The target is the DprA winged helix domain-containing protein from Nitrospira.

Target sequence: MVHPSISPTSEGLILDLLGLRNSLTLEQVVTLLPELSWNQVFKTVDELSRRGEIILLRRGFEYEIERMSSKARVLACAG

Starting nanobody, numbered sequentially along the chain: QVQLQESGGGLVQAGGSLRLSCAASEHPSEDSSLGWFRQAPGKEREFVAAIYLLTDRTYYADSVKGRFTISRDNAKRTQYLQMSSLKPEDTAVYYCAAALKIKTVRRPENYDYWGQGTQVTVSS

Co-folded model of the target and the binder:
């Protein structure tokens, strides 16, 4: 059974960026994906982080995201 | 330090086409952005088109959308601006530029290196 898509894939866009570069600041993400607002980016990053697909780090006045390694994701899912 | 050299400008009739080239002295990093700006006499330099090298995503000023296309040739360290359906209002000196960091591409102050410019004149 196929479910309809509910929105443009902001998750897909952000994960695709992290496929090109292992680590990016949220400012860089918003700059590279101007079709997404800051609010959309932050919400999506928060969701991805909660699911263990990325790591969200605070570095001073910036937020940075990193792709979680395949080994780390597998271990997180098993736990 | 990147040196940029534009070429391909000239005189063209309204409705015509030109392709501008911008050769770079070094391969830019993937964090770089490449842009084109233009300046008509008595006006401020304005954004025309840009590309982020990390994503290959392109951006255009509203006044040129559908008529201009930015592209690049990885093997030649060269970017291009293909201009079609040219109008007299497109008459300007065209500059290529490079930014070393990921920043908003529409702002000229975000670019670190600039070419010397090439004149494009569109006659009616």
């Amino acid at each position: 059974m196929v479910h309809p898509s509910i929105s443009p894939t902001s998750e897909g866009l952000i994960l695709d960026l992290l496929g090109l570069r292992n680590s990016l600041t949220l400012e860089q993400v918003v700059t590279l994906l101007p079709e997404l607002s800051w609010n959309q980016v932050f919400k999506t990053v928060d969701e991805l982080s909660r699911r263990g697909e990325i790591i969200l780090l605070r570095r001073g006045f910036e937020y940075e995201i990193e792709r979680m390694s395949s080994k780390a994701r597998v271990l997180a899912c098993a736990g | 330090q990147v040196q940029l050299q534009e070429s391909g400008g000239g005189l063209v009739q309204a409705g015509g086409s030109l392709r501008l080239s911008c050769a770079a002295s070094e391969h830019p990093s993937e964090d770089s952005s490449l842009g084109w700006f233009r300046q008509a006499p008595g006006k401020e330099r304005e954004f025309v088109a840009a590309i982020y090298l990390l994503t290959d995503r392109t951006y255009y000023a509203d006044s040129v959308k559908g008529r201009f296309t930015i592209s690049r040739d990885n093997a030649k360290r060269t970017q291009y601006l293909q201009m079609s359906s040219l109008k007299p209002e497109d008459t300007a000196v065209y500059y290529c530029a490079a930014a070393l960091k990921i920043k908003t591409v529409r702002r000229p102050e975000n670019y670190d290196y600039w070419g010397q410019g090439t004149q494009v004149t569109v006659s009616s």

All structures and outcomes here are model-based predictions, untested by experiment.

R57P, in the binder's CDR2, seemed to hurt predicted binding badly. R57 had lain against target L33 and formed a salt bridge with target E35. Proline offers neither the reach nor the charge, and the mutant could not be placed reliably on the target.

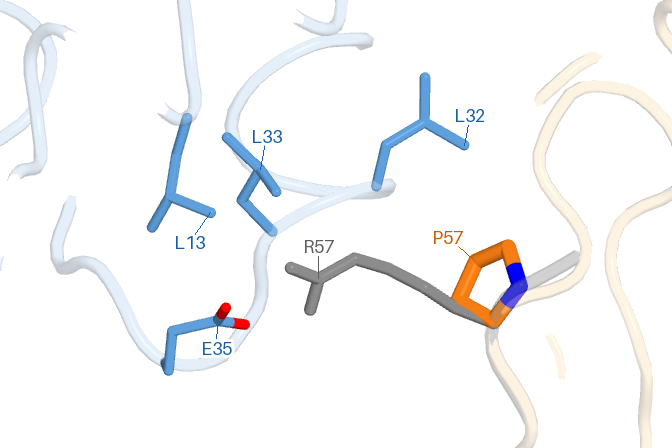
R57P overlaid on the earlier pose near target L13, L32, L33 and E35, with the old side chain gray, the new one orange and target residues blue. Only one of the repeated predictions is pictured each time, with dashes for its possible hydrogen bonds; a bond that most other predictions lack is treated as absent in the text.

With D31P+T104V in place, predicted binding stayed about level. The CDR1 proline gave up the salt bridge from D31 to target R21, while valine in CDR3 grazed target T31 just as threonine had. The bridge may therefore have been dispensable, although valine could have masked its loss. The starting design remained the running best.

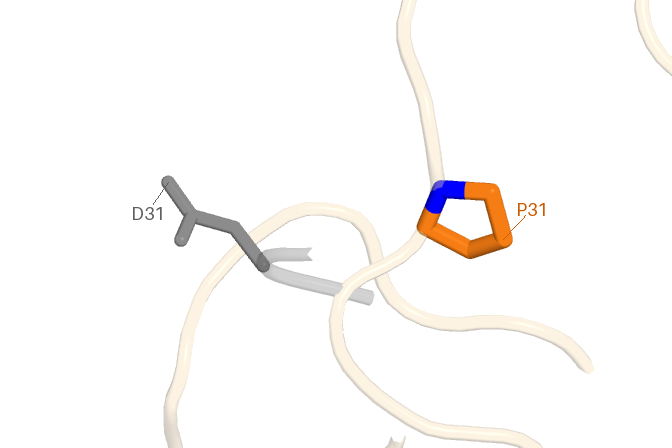
D31P, with the old binder overlaid on the new pose and no target residue close enough to draw.

Y52Q+T55Y+Y59W, all in CDR2, greatly weakened the modelled interaction. Y52 had hydrogen-bonded to the backbone of target T31 and rested against T31 and L32; Y59 had bonded to the target's L32 backbone and covered P34. T55 had only brushed target L17, L20 and L32, where a tyrosine ring may have been too large. No dependable pose emerged to separate these effects.

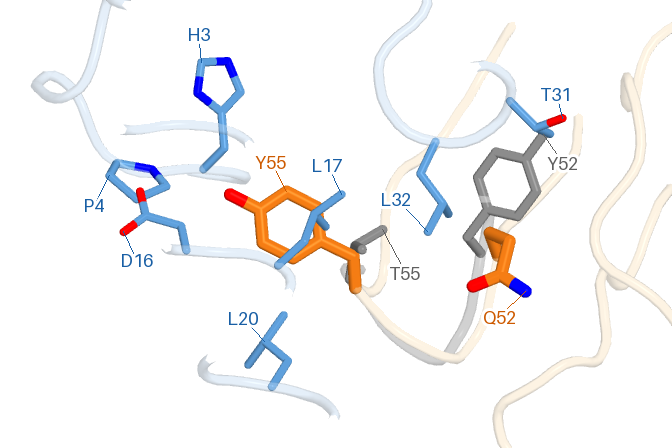
T55Y and Y52Q near target D16, L17, L20, T31 and L32.

The R57W variant was predicted to bind far worse, and its position on the target was uncertain. Tryptophan has ample nonpolar surface for target L33 but cannot pair with the charge of E35, suggesting that bulk was no substitute for arginine.

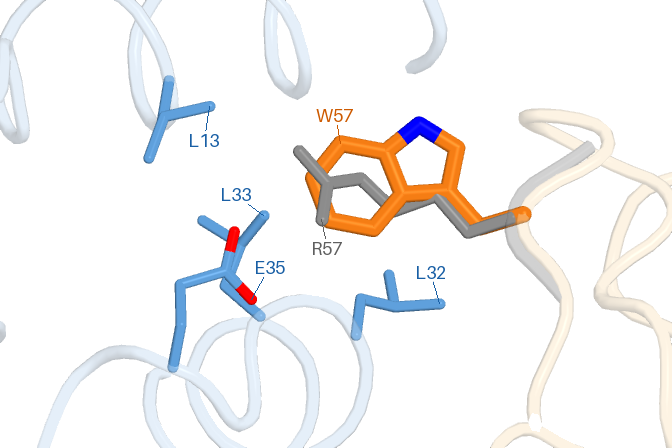
R57W overlaid on the earlier pose near target L13, L32, L33 and E35.

Y52L+R57M appeared to do great harm to predicted binding, leaving no trustworthy pose. Leucine removed the hydroxyl available to the target's T31 backbone, and methionine kept a long, flexible chain but lost the charge facing target E35. The latter fitted the earlier losses at binder position 57, though it was not isolated here.

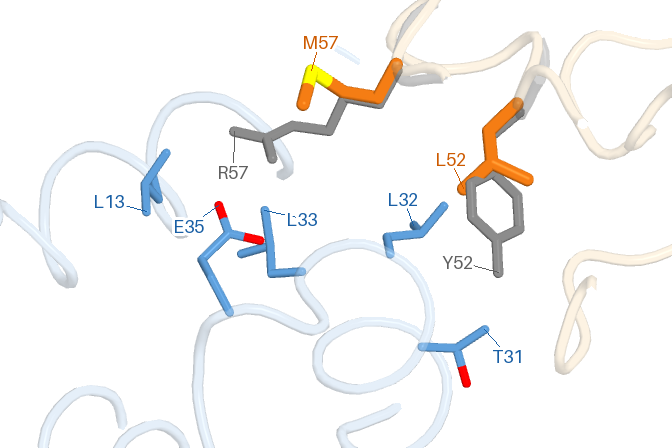
R57M and Y52L overlaid on the earlier pose near target T31, L32, L33 and E35.

Under E30D+Y52P+K103R, expected binding fell. Aspartate shortened the CDR1 side chain that had paired with target R21, proline removed the ring lying on target T31 and L32, and arginine replaced a CDR3 lysine that scarcely reached T31. Proline may also have distorted CDR2, but the complex was too uncertain to tell.

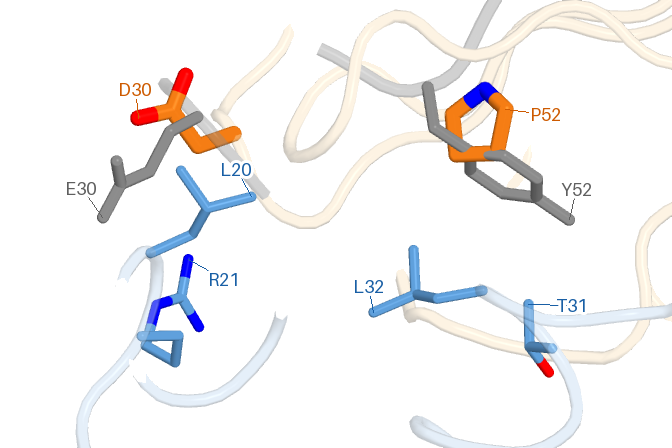
Y52P and E30D near target L20, R21, T31 and L32.

L54Y+Y59V+K103N sharply weakened the predicted interaction, and no clear binding mode remained. L54 in CDR2 had made a leucine-to-leucine contact with target L20, which a larger, flat ring might fit poorly. Valine shortened the binder's reach toward target P34, while asparagine altered only a marginal contact with target T31.

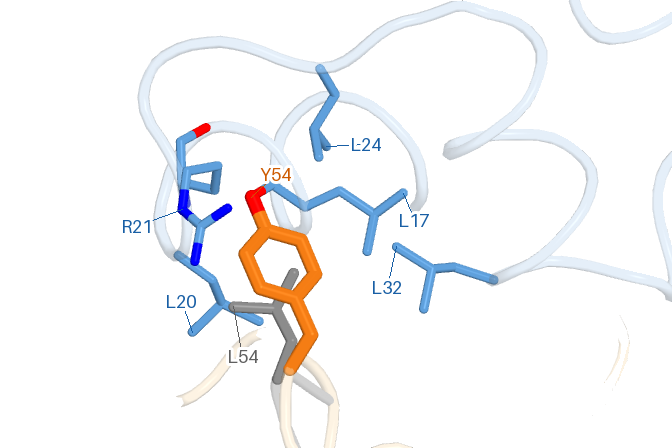
L54Y overlaid on the earlier pose near target L17, L20, R21, L24 and L32.

The L54V+T55L variant was expected to bind much worse and found no convincing placement. Both new side chains were hydrophobic, like the target leucines nearby, so shape was the likelier problem. Valine may have fallen short of target L20, or leucine may have crowded the space beside target L17 and L32.

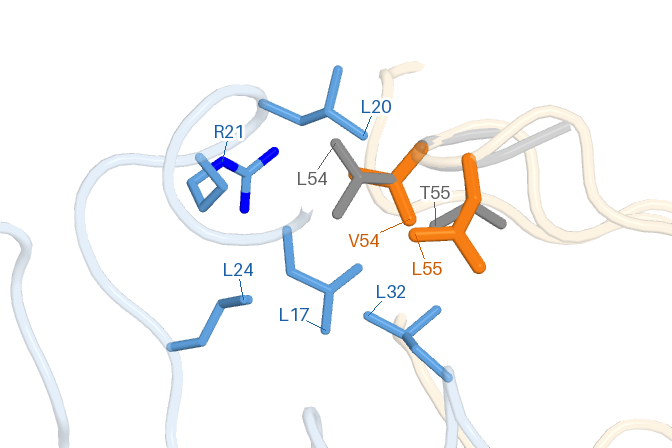
L54V and T55L overlaid on the earlier pose near target L17, L20, R21, L24 and L32.

R57N+Y59S+T104N seemed very damaging to predicted binding. Short polar side chains replaced the two residues that had spanned target L32 through E35, plausibly sacrificing both the salt bridge and the cover over P34. T104 had had little contact to lose. The model settled on no reliable arrangement.

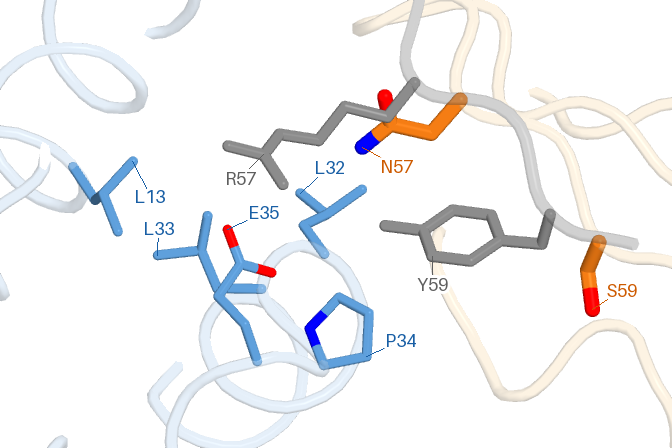
R57N and Y59S near target L32, L33, P34 and E35.

With K101E+T104P in CDR3, predicted binding rose, and this mutant became the running best. The contacts did not explain the gain: neither lysine nor glutamate at 101 engaged the target steadily, and proline, like threonine, only skimmed target T31. A stiffer loop or the altered charge might have helped.

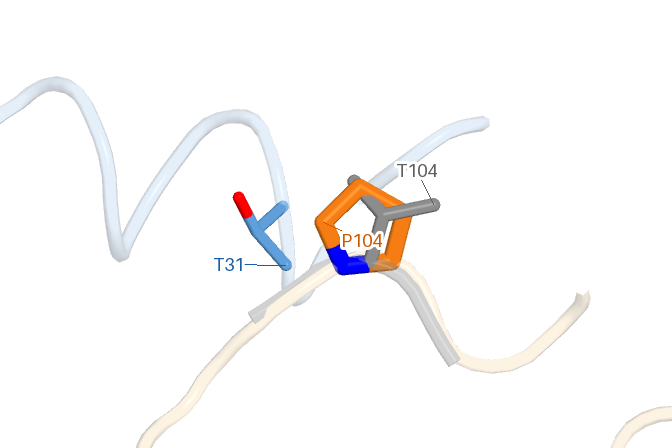
T104P beside target T31.

D31N+I102Y, added to that design, severely weakened the computed interaction and left the pose unresolved. Asparagine removed the charge facing target R21, while tyrosine replaced a CDR3 isoleucine nestled against target Q28, T31 and L32. Since D31P+T104V had lost the same charge harmlessly, the bulky ring was the likelier cause.

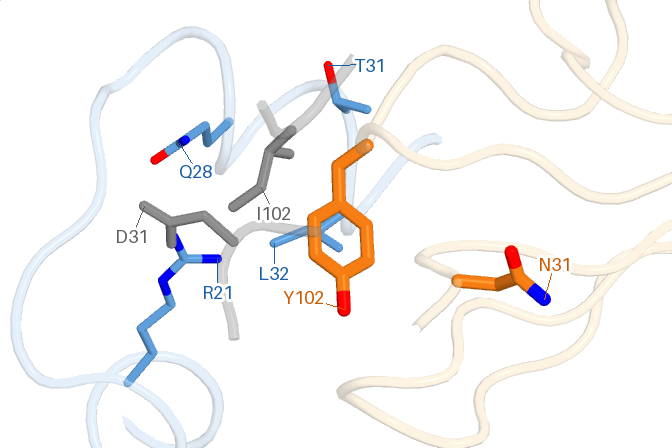
I102Y and D31N near target R21, Q28, T31 and L32.

The Y52V variant was predicted to bind better and was carried forward as the running best. Valine gave up the hydrogen bond to the target's T31 backbone and only brushed L32, but binder L54 gained contact with that leucine. A small, β-branched side chain may have let CDR2 settle more favorably. The earlier glutamine, leucine and proline lacked that shape, although each had come with other mutations.

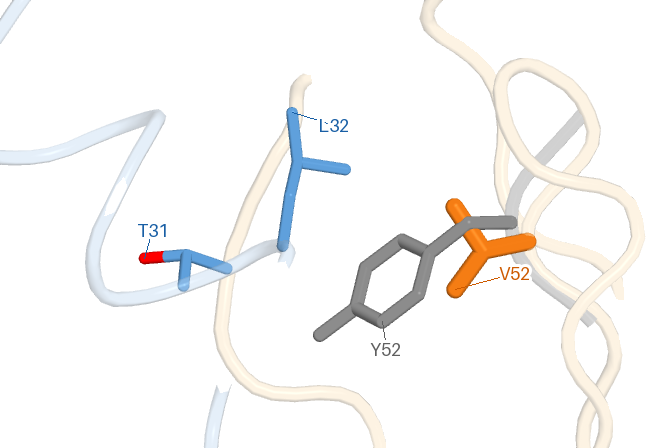
Y52V beside target T31 and L32.

L54V+R57Q+Y59W appeared to cost a great deal of predicted binding, and the pose became unreliable. L54 had by then been touching both target L20 and L32, R57 pairing with E35, and Y59 resting on P34. Shortening the first, neutralizing the second or enlarging the third could each have been responsible.

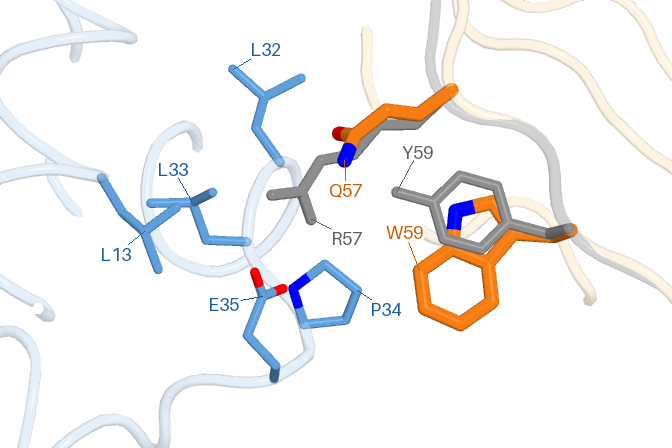
R57Q and Y59W overlaid on the earlier pose near target L32, L33, P34 and E35.

Once E30A+V52T+Y59L was introduced, modelled binding rose, giving a new running best. Alanine only grazed target R21, as E30 had come to do. Threonine kept valine's branched shape and lightly touched target T31 and L32, while leucine preserved the nonpolar contact with target P34. The main gains lay in unchanged binder residues: T55 now pressed against target L32 and hydrogen-bonded to its backbone, and R57 lay against P34. CDR2 had apparently seated more closely, though no one mutation could be credited.

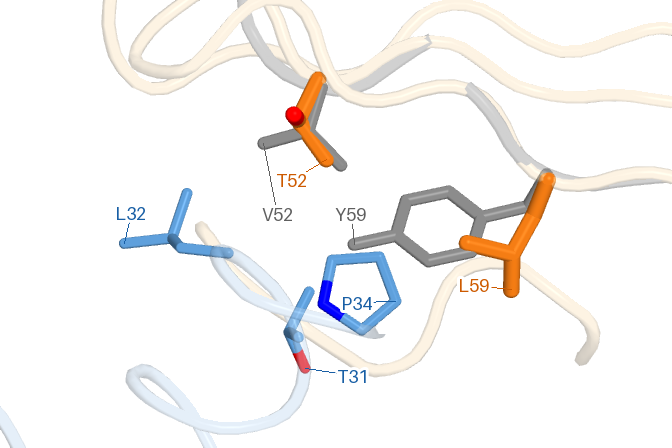
Y59L and V52T near target T31, L32 and P34, with the old binder overlaid on the new pose.

D56N left the predicted interaction essentially unchanged and was not kept. Neither side chain at this CDR2 position made lasting contact with the target, which probably explained why the charge mattered so little.

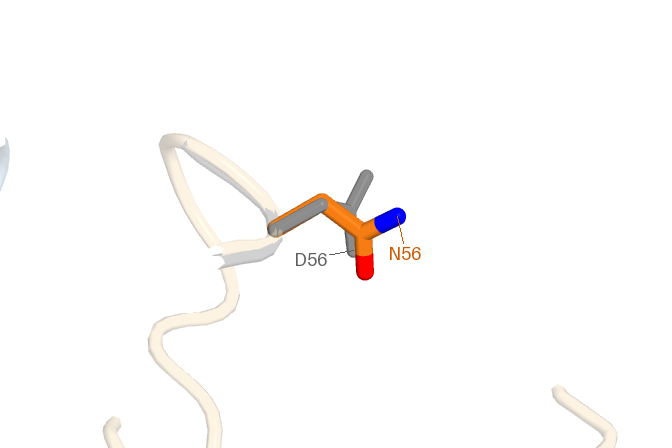
D56N, with no target residue close enough to draw.

The R57I variant was computed to bind far worse, with no credible pose. Isoleucine might have suited the nonpolar ring of target P34, but it could not replace the salt bridge to E35. As with proline and tryptophan, the missing long, positively charged side chain was the simplest explanation.

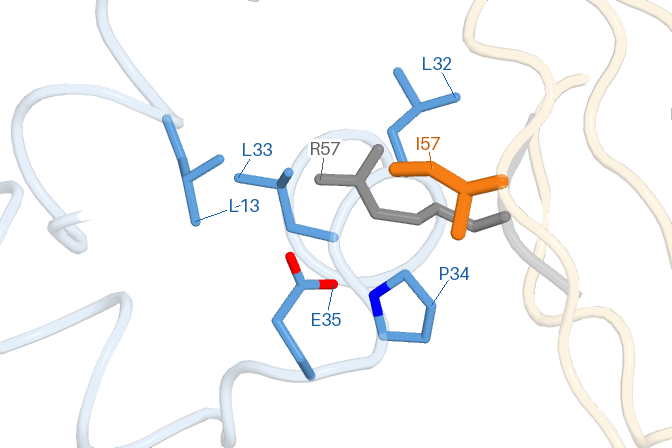
R57I near target L32, L33, P34 and E35.

T55W seemed to hurt predicted binding severely, and the binder could no longer be positioned with assurance. Threonine had fitted against target L32 and hydrogen-bonded to its backbone. Tryptophan removed the hydroxyl and probably overfilled the site, consistent with the losses in mutants carrying tyrosine or leucine there.

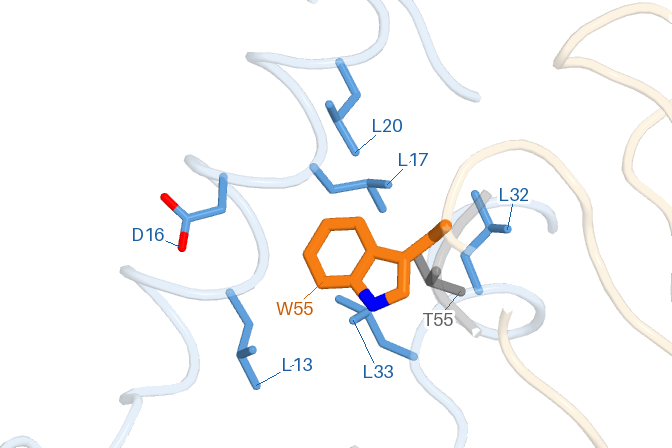
T55W near target L13, L17, L20, L32 and L33.

The best design overall carried E30A+Y52T+Y59L+K101E+T104P. It was predicted to bind far better than the start, with a confidently modelled interface.

Final sequence: QVQLQESGGGLVQAGGSLRLSCAASEHPSADSSLGWFRQAPGKEREFVAAITLLTDRTLYADSVKGRFTISRDNAKRTQYLQMSSLKPEDTAVYYCAAALEIKPVRRPENYDYWGQGTQVTVSS

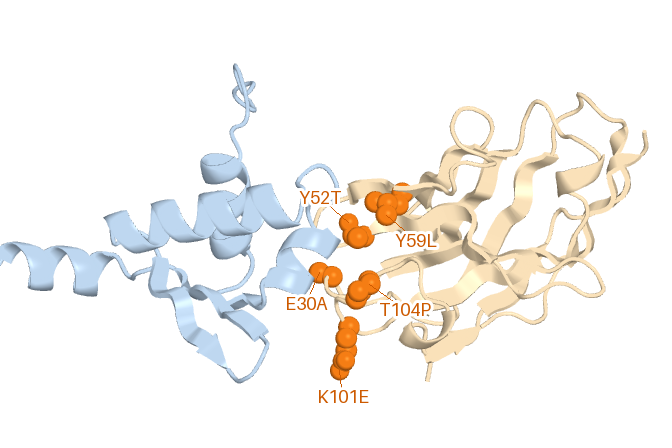
The final complex, with the target pale blue, the binder pale orange and side chains that differ from the start as orange spheres.

The predictions favored a binder that fitted compact side chains against the target's L20, L32 and P34 and supplied a positive charge to E35. CDR2 carried most of this interface. Arginine at binder position 57 was the clearest preference, since every replacement tried, alone or in combination, accompanied a large loss. Threonine at 55 offered a small side chain and a hydrogen bond to the target's L32 backbone. Leucine at 54 covered target L20, R21 and L32, and leucine at 59 sufficed for P34. Position 52 did best with a small, β-branched residue, even at the price of a hydrogen bond.

In CDR3, the favored design kept I102 against target Q28, T31 and L32, and its P104 lay against target E27. In CDR1, D31 retained a salt bridge to target R21, although the acidic residues of that loop appeared less important than R57.

The predictions argued most directly against removing the arginine at binder position 57 or putting a bulky residue at 55. On the weaker evidence of combined mutations, they also disfavored aromatic rings at 54 and 102, valine at 54, and tryptophan or very short side chains at 59.